# Mutating a nanobody against FKBP1A

Target, peptidyl-prolyl cis-trans isomerase FKBP1A: MGVQVETISPGDGRTFPKRGQTCVVHYTGMLEDGKKFDSSRDRNKPFKFMLGKQEVIRGWEEGVAQMSVGQRAKLTISPDYAYGATGHPGIIPPHATLVFDVELLKLE

Starting nanobody, numbered sequentially along the chain: QLQLVESGGGLVQAGGSMRLSCAASRNIDGYIQGWHRQAPGKQRELVAKIYLGIILYADSVKGRFTISRDNTKNTVYLQMNSLKVEDTAVYYCAAQEIVGTPRYWGQGTQVTVSS

Predicted starting complex, target first:
């Protein structure tokens, strides 16, 4: 349970996000069946968040922290590390396992 | 820090119309945006939500209220038609990134529908 990180493309293997650093990523979010609900790539704008500030769901906090710069990975996130029993009505169903394709572009 | 500012509330007669606006302090393209309301003695409830091309309305407002966005102005609107006394409430604008944990709220704007 929690978050599983599966490498799609390796990163540098040595530069990992630290608490307080801003992670700059591209992502595509999907339901477990593969239905896309969002993508920063569609907006042509990387997404940024500061690690360790609870700015993102727990699966991202723990998952992206395991990635090195340049890595692209599949994050499989259990509901309790995402939106739980509530979901986000109309968008994320209750008890949804989420799958994210995340690329860590850089740290700032 | 994301700030949301509601405007457009006030007093209106039943059967009338009113448009609420919610201006964001920066671009929030890709956020889930919406309107909630809280009547006296009641819990805050979702009124309308917009996310990319997805729109959801509470059953009590379907056919009367319309949510829309103008991304060039970082503003979301709630057009309220055929207003009823039961629509009287403080209306709150909300925004949240889909992966984000915090939900940002405005300070609220009072809508009073008189009979």
């Amino acid at each position: 349970m929690g978050v599983q990180v599966e490498t799609i493309s390796p990163g540098d293997g040595r530069t990992f996000p630290k608490r307080g650093q801003t992670c700059v990523v591209h992502y595509t979010g999907m339901l477990e069946d593969g239905k896309k609900f969002d993508s920063s790539r569609d907006r042509n704008k990387p997404f940024k968040f500061m690690l360790g500030k609870q700015e993102v769901i727990r699966g991202w906090e723990e998952g992206v922290a395991q990635m090195s710069v340049g890595q692209r990975a599949k994050l499989t996130i259990s509901p309790d590390y995402a939106y739980g029993a509530t979901g986000h009505p109309g968008i994320i169903p209750p008890h949804a396992t989420l799958v994210f394709d995340v690329e860590l572009l850089k740290l700032e | 820090q994301l700030q949301l500012v509601e405007s457009g509330g006030g007093l209106v007669q039943a059967g009338g119309s009113m448009r609420l606006s919610c201006a964001a302090s920066r671009n929030i393209d890709g956020y889930i945006q919406g309107w909630h309301r809280q009547a006296p003695g009641k819990q805050r409830e979702l009124v309308a939500k917009i996310y990319l091309g997805i729109i959801l309305y509470a059953d009590s407002v379907k056919g009367r209220f319309t949510i829309s966005r103008d991304n060039t102005k970082n503003t979301v609107y709630l057009q309220m038609n055929s207003l009823k006394v039961e629509d009287t409430a403080v209306y709150y604008c909300a925004a949240q990134e889909i992966v984000g944990t915090p939900r940002y709220w405005g300070q609220g704007t009072q809508v009073t529908v008189s009979s």

All structures and binding outcomes here were computational predictions, and none came from an assay.

## Round 1

The I32P, L52F, I54Y, R103K variant was predicted to bind far more weakly than the start, which remained the current lead. Binder Ile32 had rested against target His88 and Ile91, while the other three residues only grazed the target. No reliable complex emerged. Proline may have distorted the CDR1 backbone, but its effect was not isolated.

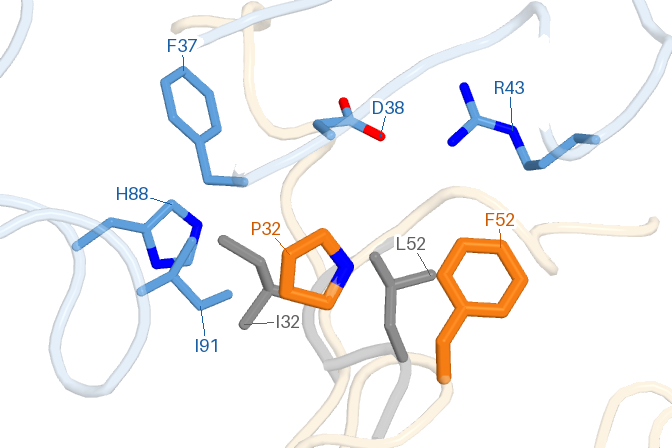
I32P and L52F, with old side chains in gray, new ones in orange, and target residues including Phe37, His88 and Ile91 in blue. These views use one predicted model apiece and draw its polar contacts as dashes; a bond that most other predictions lack is treated as absent in the text.

## Round 2

With L52Q, L56Y and V99L, predicted affinity fell relative to the current lead. Binder Gln52 gained a hydrogen bond to target Asp38, Tyr56 reached target Gly90 as well as Pro89, and Leu99 added target Tyr27 to the aromatic rings that valine had touched. These added contacts did not explain the loss, and the set was dropped.

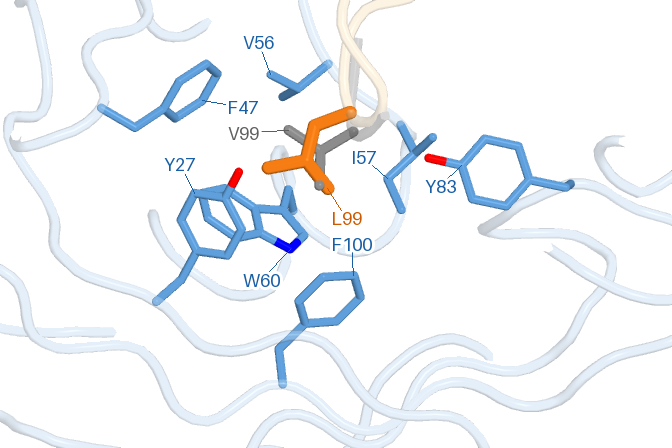
V99L among target Tyr27, Phe47, Trp60 and Phe100.

## Round 3

Against the current lead, G30N, Y51K, V99L and T101I lost heavily on predicted binding and gave no dependable structure. Binder Tyr51 had hydrogen-bonded to target Asp38 and the Phe37 backbone, and binder Thr101 to the backbone of target Val56. Losing the ring and both hydroxyls may have contributed.

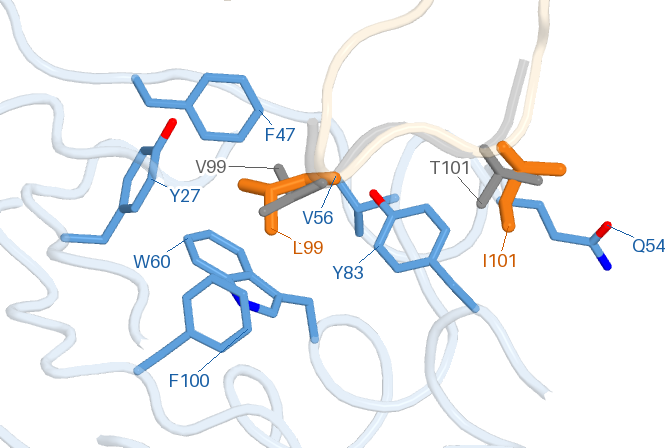
V99L and T101I near target Phe47, Gln54, Val56 and Trp60.

## Round 4

All told, the G30R, Y51L, L56F, I98P variant was computed to bind far more weakly, and its placement was uncertain. Binder Ile98 had contacted target Phe37, Asp38 and Ile92, with a backbone hydrogen bond to target Tyr83. Proline could have bent this loop out of register, while Y51L removed the tyrosine's hydrogen bonds.

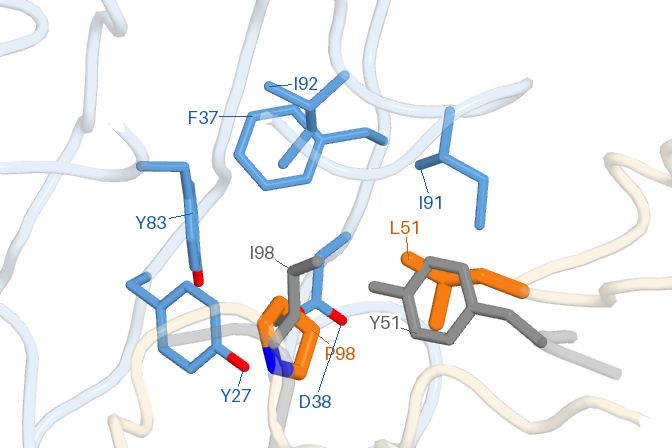
I98P and Y51L beside target Phe37, Asp38, Tyr83 and Ile91.

## Round 5

L52Q, I98L and G100K raised predicted affinity, and this variant became the current lead. Binder Leu98 kept the isoleucine's contacts and added packing against target Tyr83, His88 and Ile91. Where glycine had offered little, binder Lys100 formed a salt bridge with target Glu55, lay against Phe47 and hydrogen-bonded to the Lys48 backbone. Binder Gln52 stayed peripheral, so better shape fit at 98 or charge pairing at 100 seemed likelier causes.

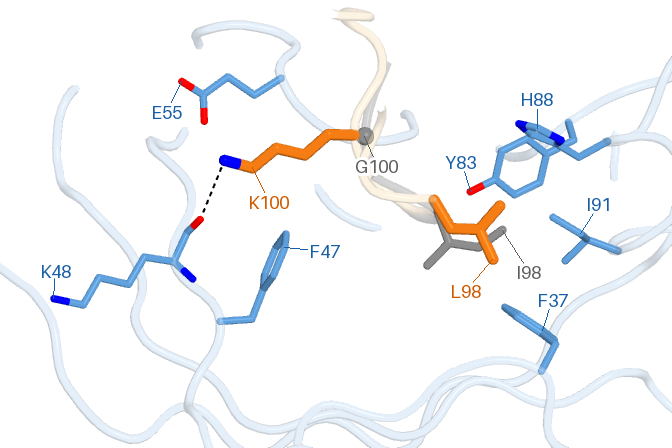
I98L and G100K with target Phe47, Lys48, Glu55, Tyr83 and His88.

## Round 6

Against the current lead, D29E, Q96D and T101D were predicted to lose on binding by a wide margin. Binder position 29 lost its contact with target Arg43, although Asp96 still hydrogen-bonded to target His88 and Asp101 kept the backbone bond to target Glu55. Placing a carboxylate beside that glutamate may have caused repulsion.

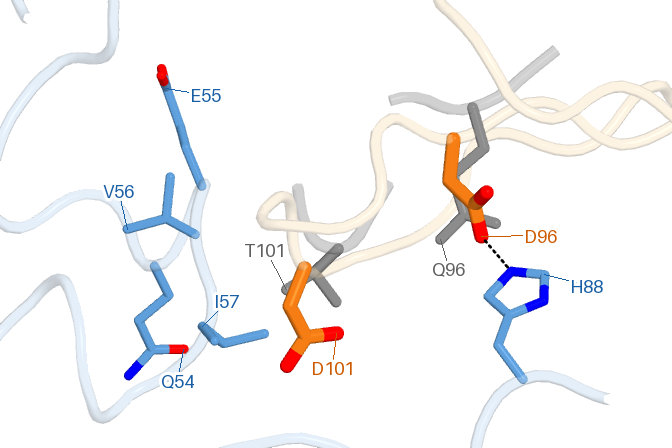
T101D and Q96D near target Gln54, Glu55 and His88.

## Round 7

The D29T, L98I, V99L variant was expected to bind about as well as the current lead and was not adopted. Binder Ile98 gave up packing against target Tyr83 and His88, and Thr29 let go of target Arg43. Meanwhile, binder Leu99 added target Tyr27 and Ile57 as packing partners. Gains and losses may have cancelled.

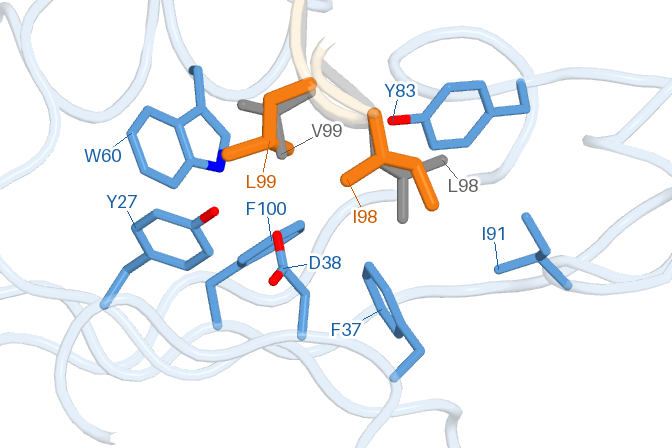
V99L and L98I among target Tyr27, Phe37, Trp60 and Tyr83.

## Round 8

Y51F and L56Y raised modelled affinity, and both were carried forward. Binder Phe51 lost the hydroxyl's two hydrogen bonds but packed against target Asp38 and Ile91, while neighboring binder Gln52 picked up a hydrogen bond to Asp38. Binder Tyr56 covered target Pro89 and Gly90, where leucine had reached only the proline. Aromatic rings stack well on proline, which may have helped, though neither mutation was tested alone.

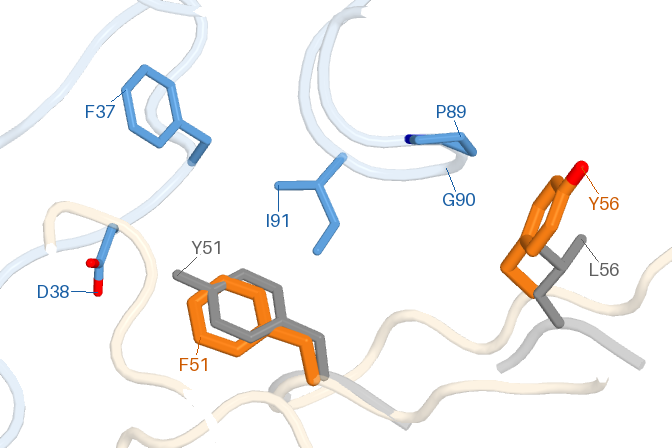
Y51F and L56Y against target Asp38, Pro89, Gly90 and Ile91.

## Round 9

Against the current lead, I28V with V99L roughly tied on predicted binding and was not kept. Binder position 28 had no lasting target contact with either residue. Binder Leu99 again added packing with target Tyr27 and Ile57, but binder Glu97 and Pro102 lost their contacts with target Phe47 and Glu55, respectively. The pocket appeared to accept leucine without clearly rewarding it.

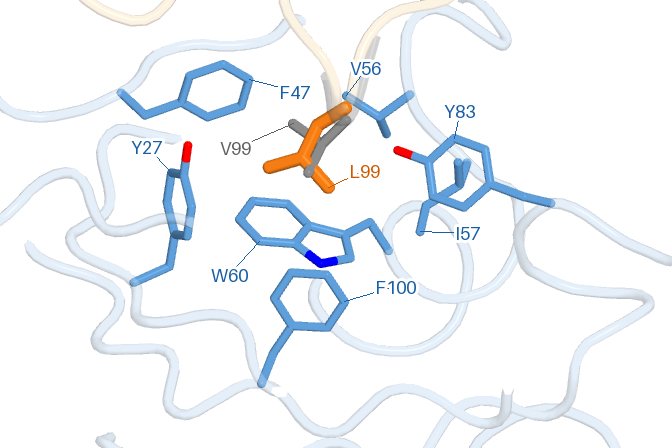
V99L surrounded by target Tyr27, Phe47, Ile57 and Trp60.

## Round 10

The K49Y, Y56H, L98K variant was predicted to bind far more weakly, with no trustworthy bound structure. Binder Lys49 had hydrogen-bonded to target His88 and the Pro89 backbone, and binder Leu98 had nestled among target Phe37, Tyr83, Ile91 and Ile92. Burying a charge in that largely nonpolar patch was one plausible cost, and losing the Lys49 bonds was another.

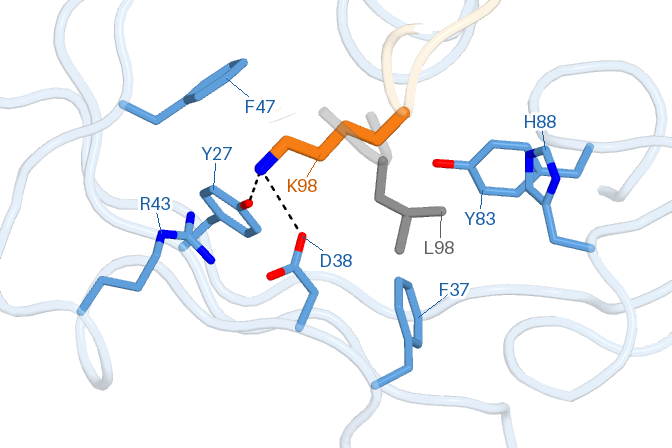
L98K near target Phe37, Asp38, Tyr83 and His88.

## Round 11

With Y56T, Q96T and V99F, computed affinity dropped sharply, and the binder could not be placed reliably. Binder Val99 had sat among target Phe47, Trp60 and Phe100, where phenylalanine may have been too bulky. The short threonines might also have failed to reach target Pro89 and His88.

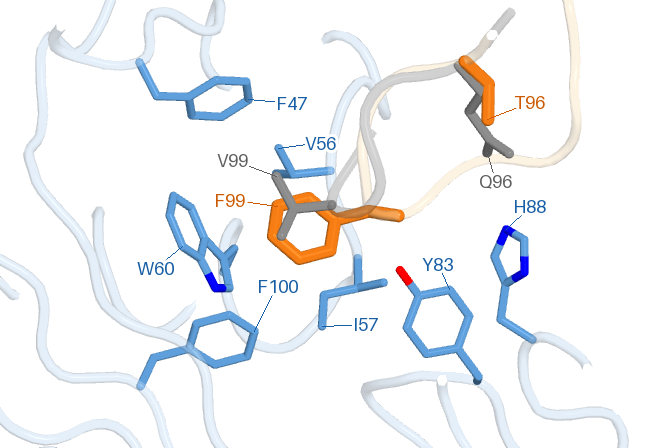
V99F and Q96T with target Phe47, Trp60, His88 and Phe100.

## Round 12

Against the current lead, Q96L, V99L, K100F and T101V lost badly on predicted binding and yielded no credible complex. The new side chains could supply neither binder Gln96's hydrogen bond to target His88 nor binder Lys100's salt bridge to target Glu55. Since V99L had been tolerated in rounds 7 and 9, the three polar-to-nonpolar changes were the likelier cause.

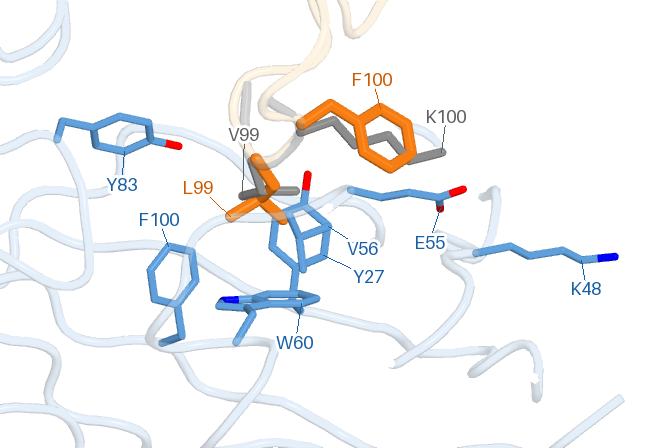
V99L and K100F near target Tyr27, Lys48, Glu55 and Trp60.

## Round 13

All told, the Q52L, Q96Y variant was modelled as binding far more weakly. Binder Leu52 could not hydrogen-bond to target Asp38, and binder Tyr96 leaned on target His88 without the glutamine's hydrogen bond. Binder Leu98 also lost touch with target Ile92. The result suggested that at least one of the two glutamines mattered, or that tyrosine crowded the site.

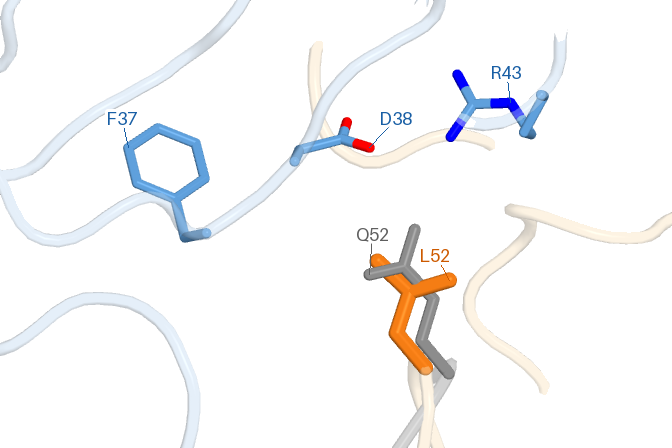
Q52L beside target Phe37, Asp38 and Arg43.

## Round 14

I32V and K49E greatly lowered predicted affinity. Binder Val32 preserved the contacts with target His88 and Ile91. Binder Glu49 kept a hydrogen bond to His88 but lost the lysine's packing and its bond to the target Pro89 backbone, whose carbonyl needs a donor. The bond from binder Gln96 to His88 also disappeared, so the charge reversal seemed the more damaging mutation.

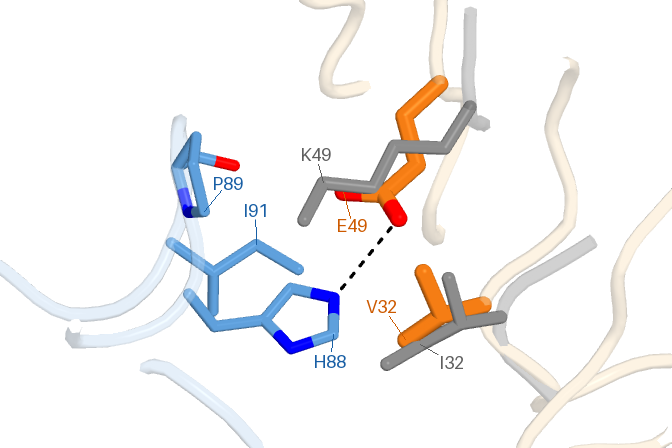
K49E and I32V against target His88, Pro89 and Ile91.

## Round 15

Against the current lead, D29T, G30D, V99L and P102K won on predicted binding, and all were kept. Binder Asp30 formed salt bridges with target Arg43 and Lys45, where glycine had only brushed the arginine. Binder Thr29 and Lys102 gave up contacts with target Arg43 and Glu55, respectively, while Leu99 again added target Tyr27 and Ile57. D29T and V99L had both appeared in ties, which pointed toward the new salt bridges without isolating them.

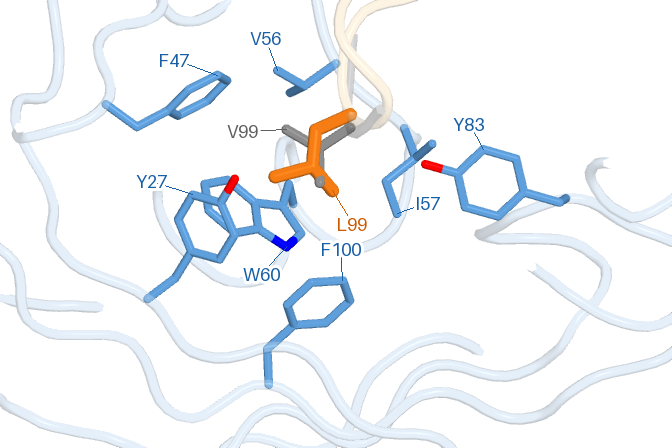
V99L among target Tyr27, Ile57, Trp60 and Phe100.

## Round 16

The K49G, L99Y, K100T, R103Y variant was expected to bind far more weakly and had no convincing bound model. It removed the binder lysines that had engaged target His88, Pro89 and Glu55. Tyrosine at binder position 99 may also have overfilled the aromatic pocket, as suspected for phenylalanine.

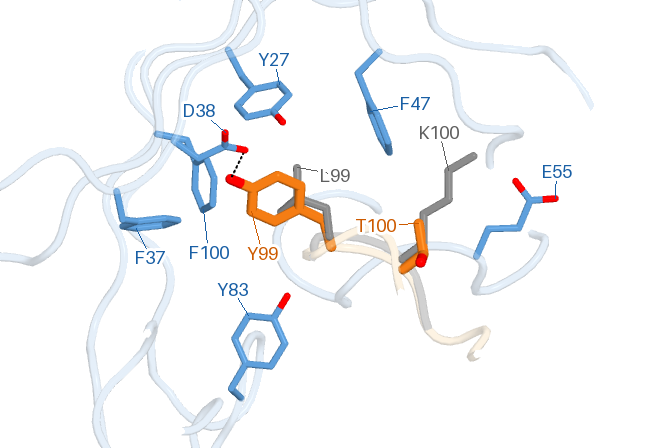
L99Y and K100T near target Tyr27, Phe47, Glu55 and Phe100.

## The resulting design

The round 15 variant was the best overall, with a confidently modelled interface and far better predicted binding than the start. It carried D29T, G30D, Y51F, L52Q, L56Y, I98L, V99L, G100K and P102K.

Final sequence: QLQLVESGGGLVQAGGSMRLSCAASRNITDYIQGWHRQAPGKQRELVAKIFQGIIYYADSVKGRFTISRDNTKNTVYLQMNSLKVEDTAVYYCAAQELLKTKRYWGQGTQVTVSS

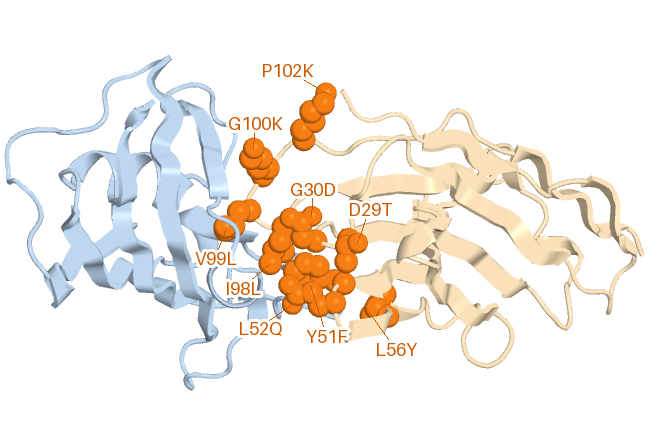
The final complex, with the target in pale blue, the binder in pale orange and side chains that differ from the start as orange spheres.

## What the predictions favored

The predictions favored aliphatic side chains at the center of the binder's CDR3: leucine at 98 against target Phe37, Tyr83 and Ile91, and valine or leucine at 99 among target Phe47, Trp60 and Phe100. Backbone hydrogen bonds tied binder positions 98, 99 and 101 to target Tyr83, Ile57 and Glu55, respectively.

Around this core, the better designs paired charges, with binder Lys100 facing target Glu55 and binder Asp30 facing target Arg43 and Lys45. Binder Lys49 and Gln96 hydrogen-bonded to target His88, and binder Gln52 to target Asp38. Binder Ile32 and aromatic rings at 51 and 56 covered the target's His88 to Ile91 loop.

The predictions disfavored variants with proline at binder position 32 or 98, lysine at 98, aromatics at 99, aspartate at 101, or replacements of Lys49, Gln96 or Lys100. All of these came with other mutations, so individual blame remained an inference. Extra contacts alone were an unreliable guide: L52Q, L56Y and V99L together lowered predicted affinity in the starting nanobody, yet all three appeared in the best design.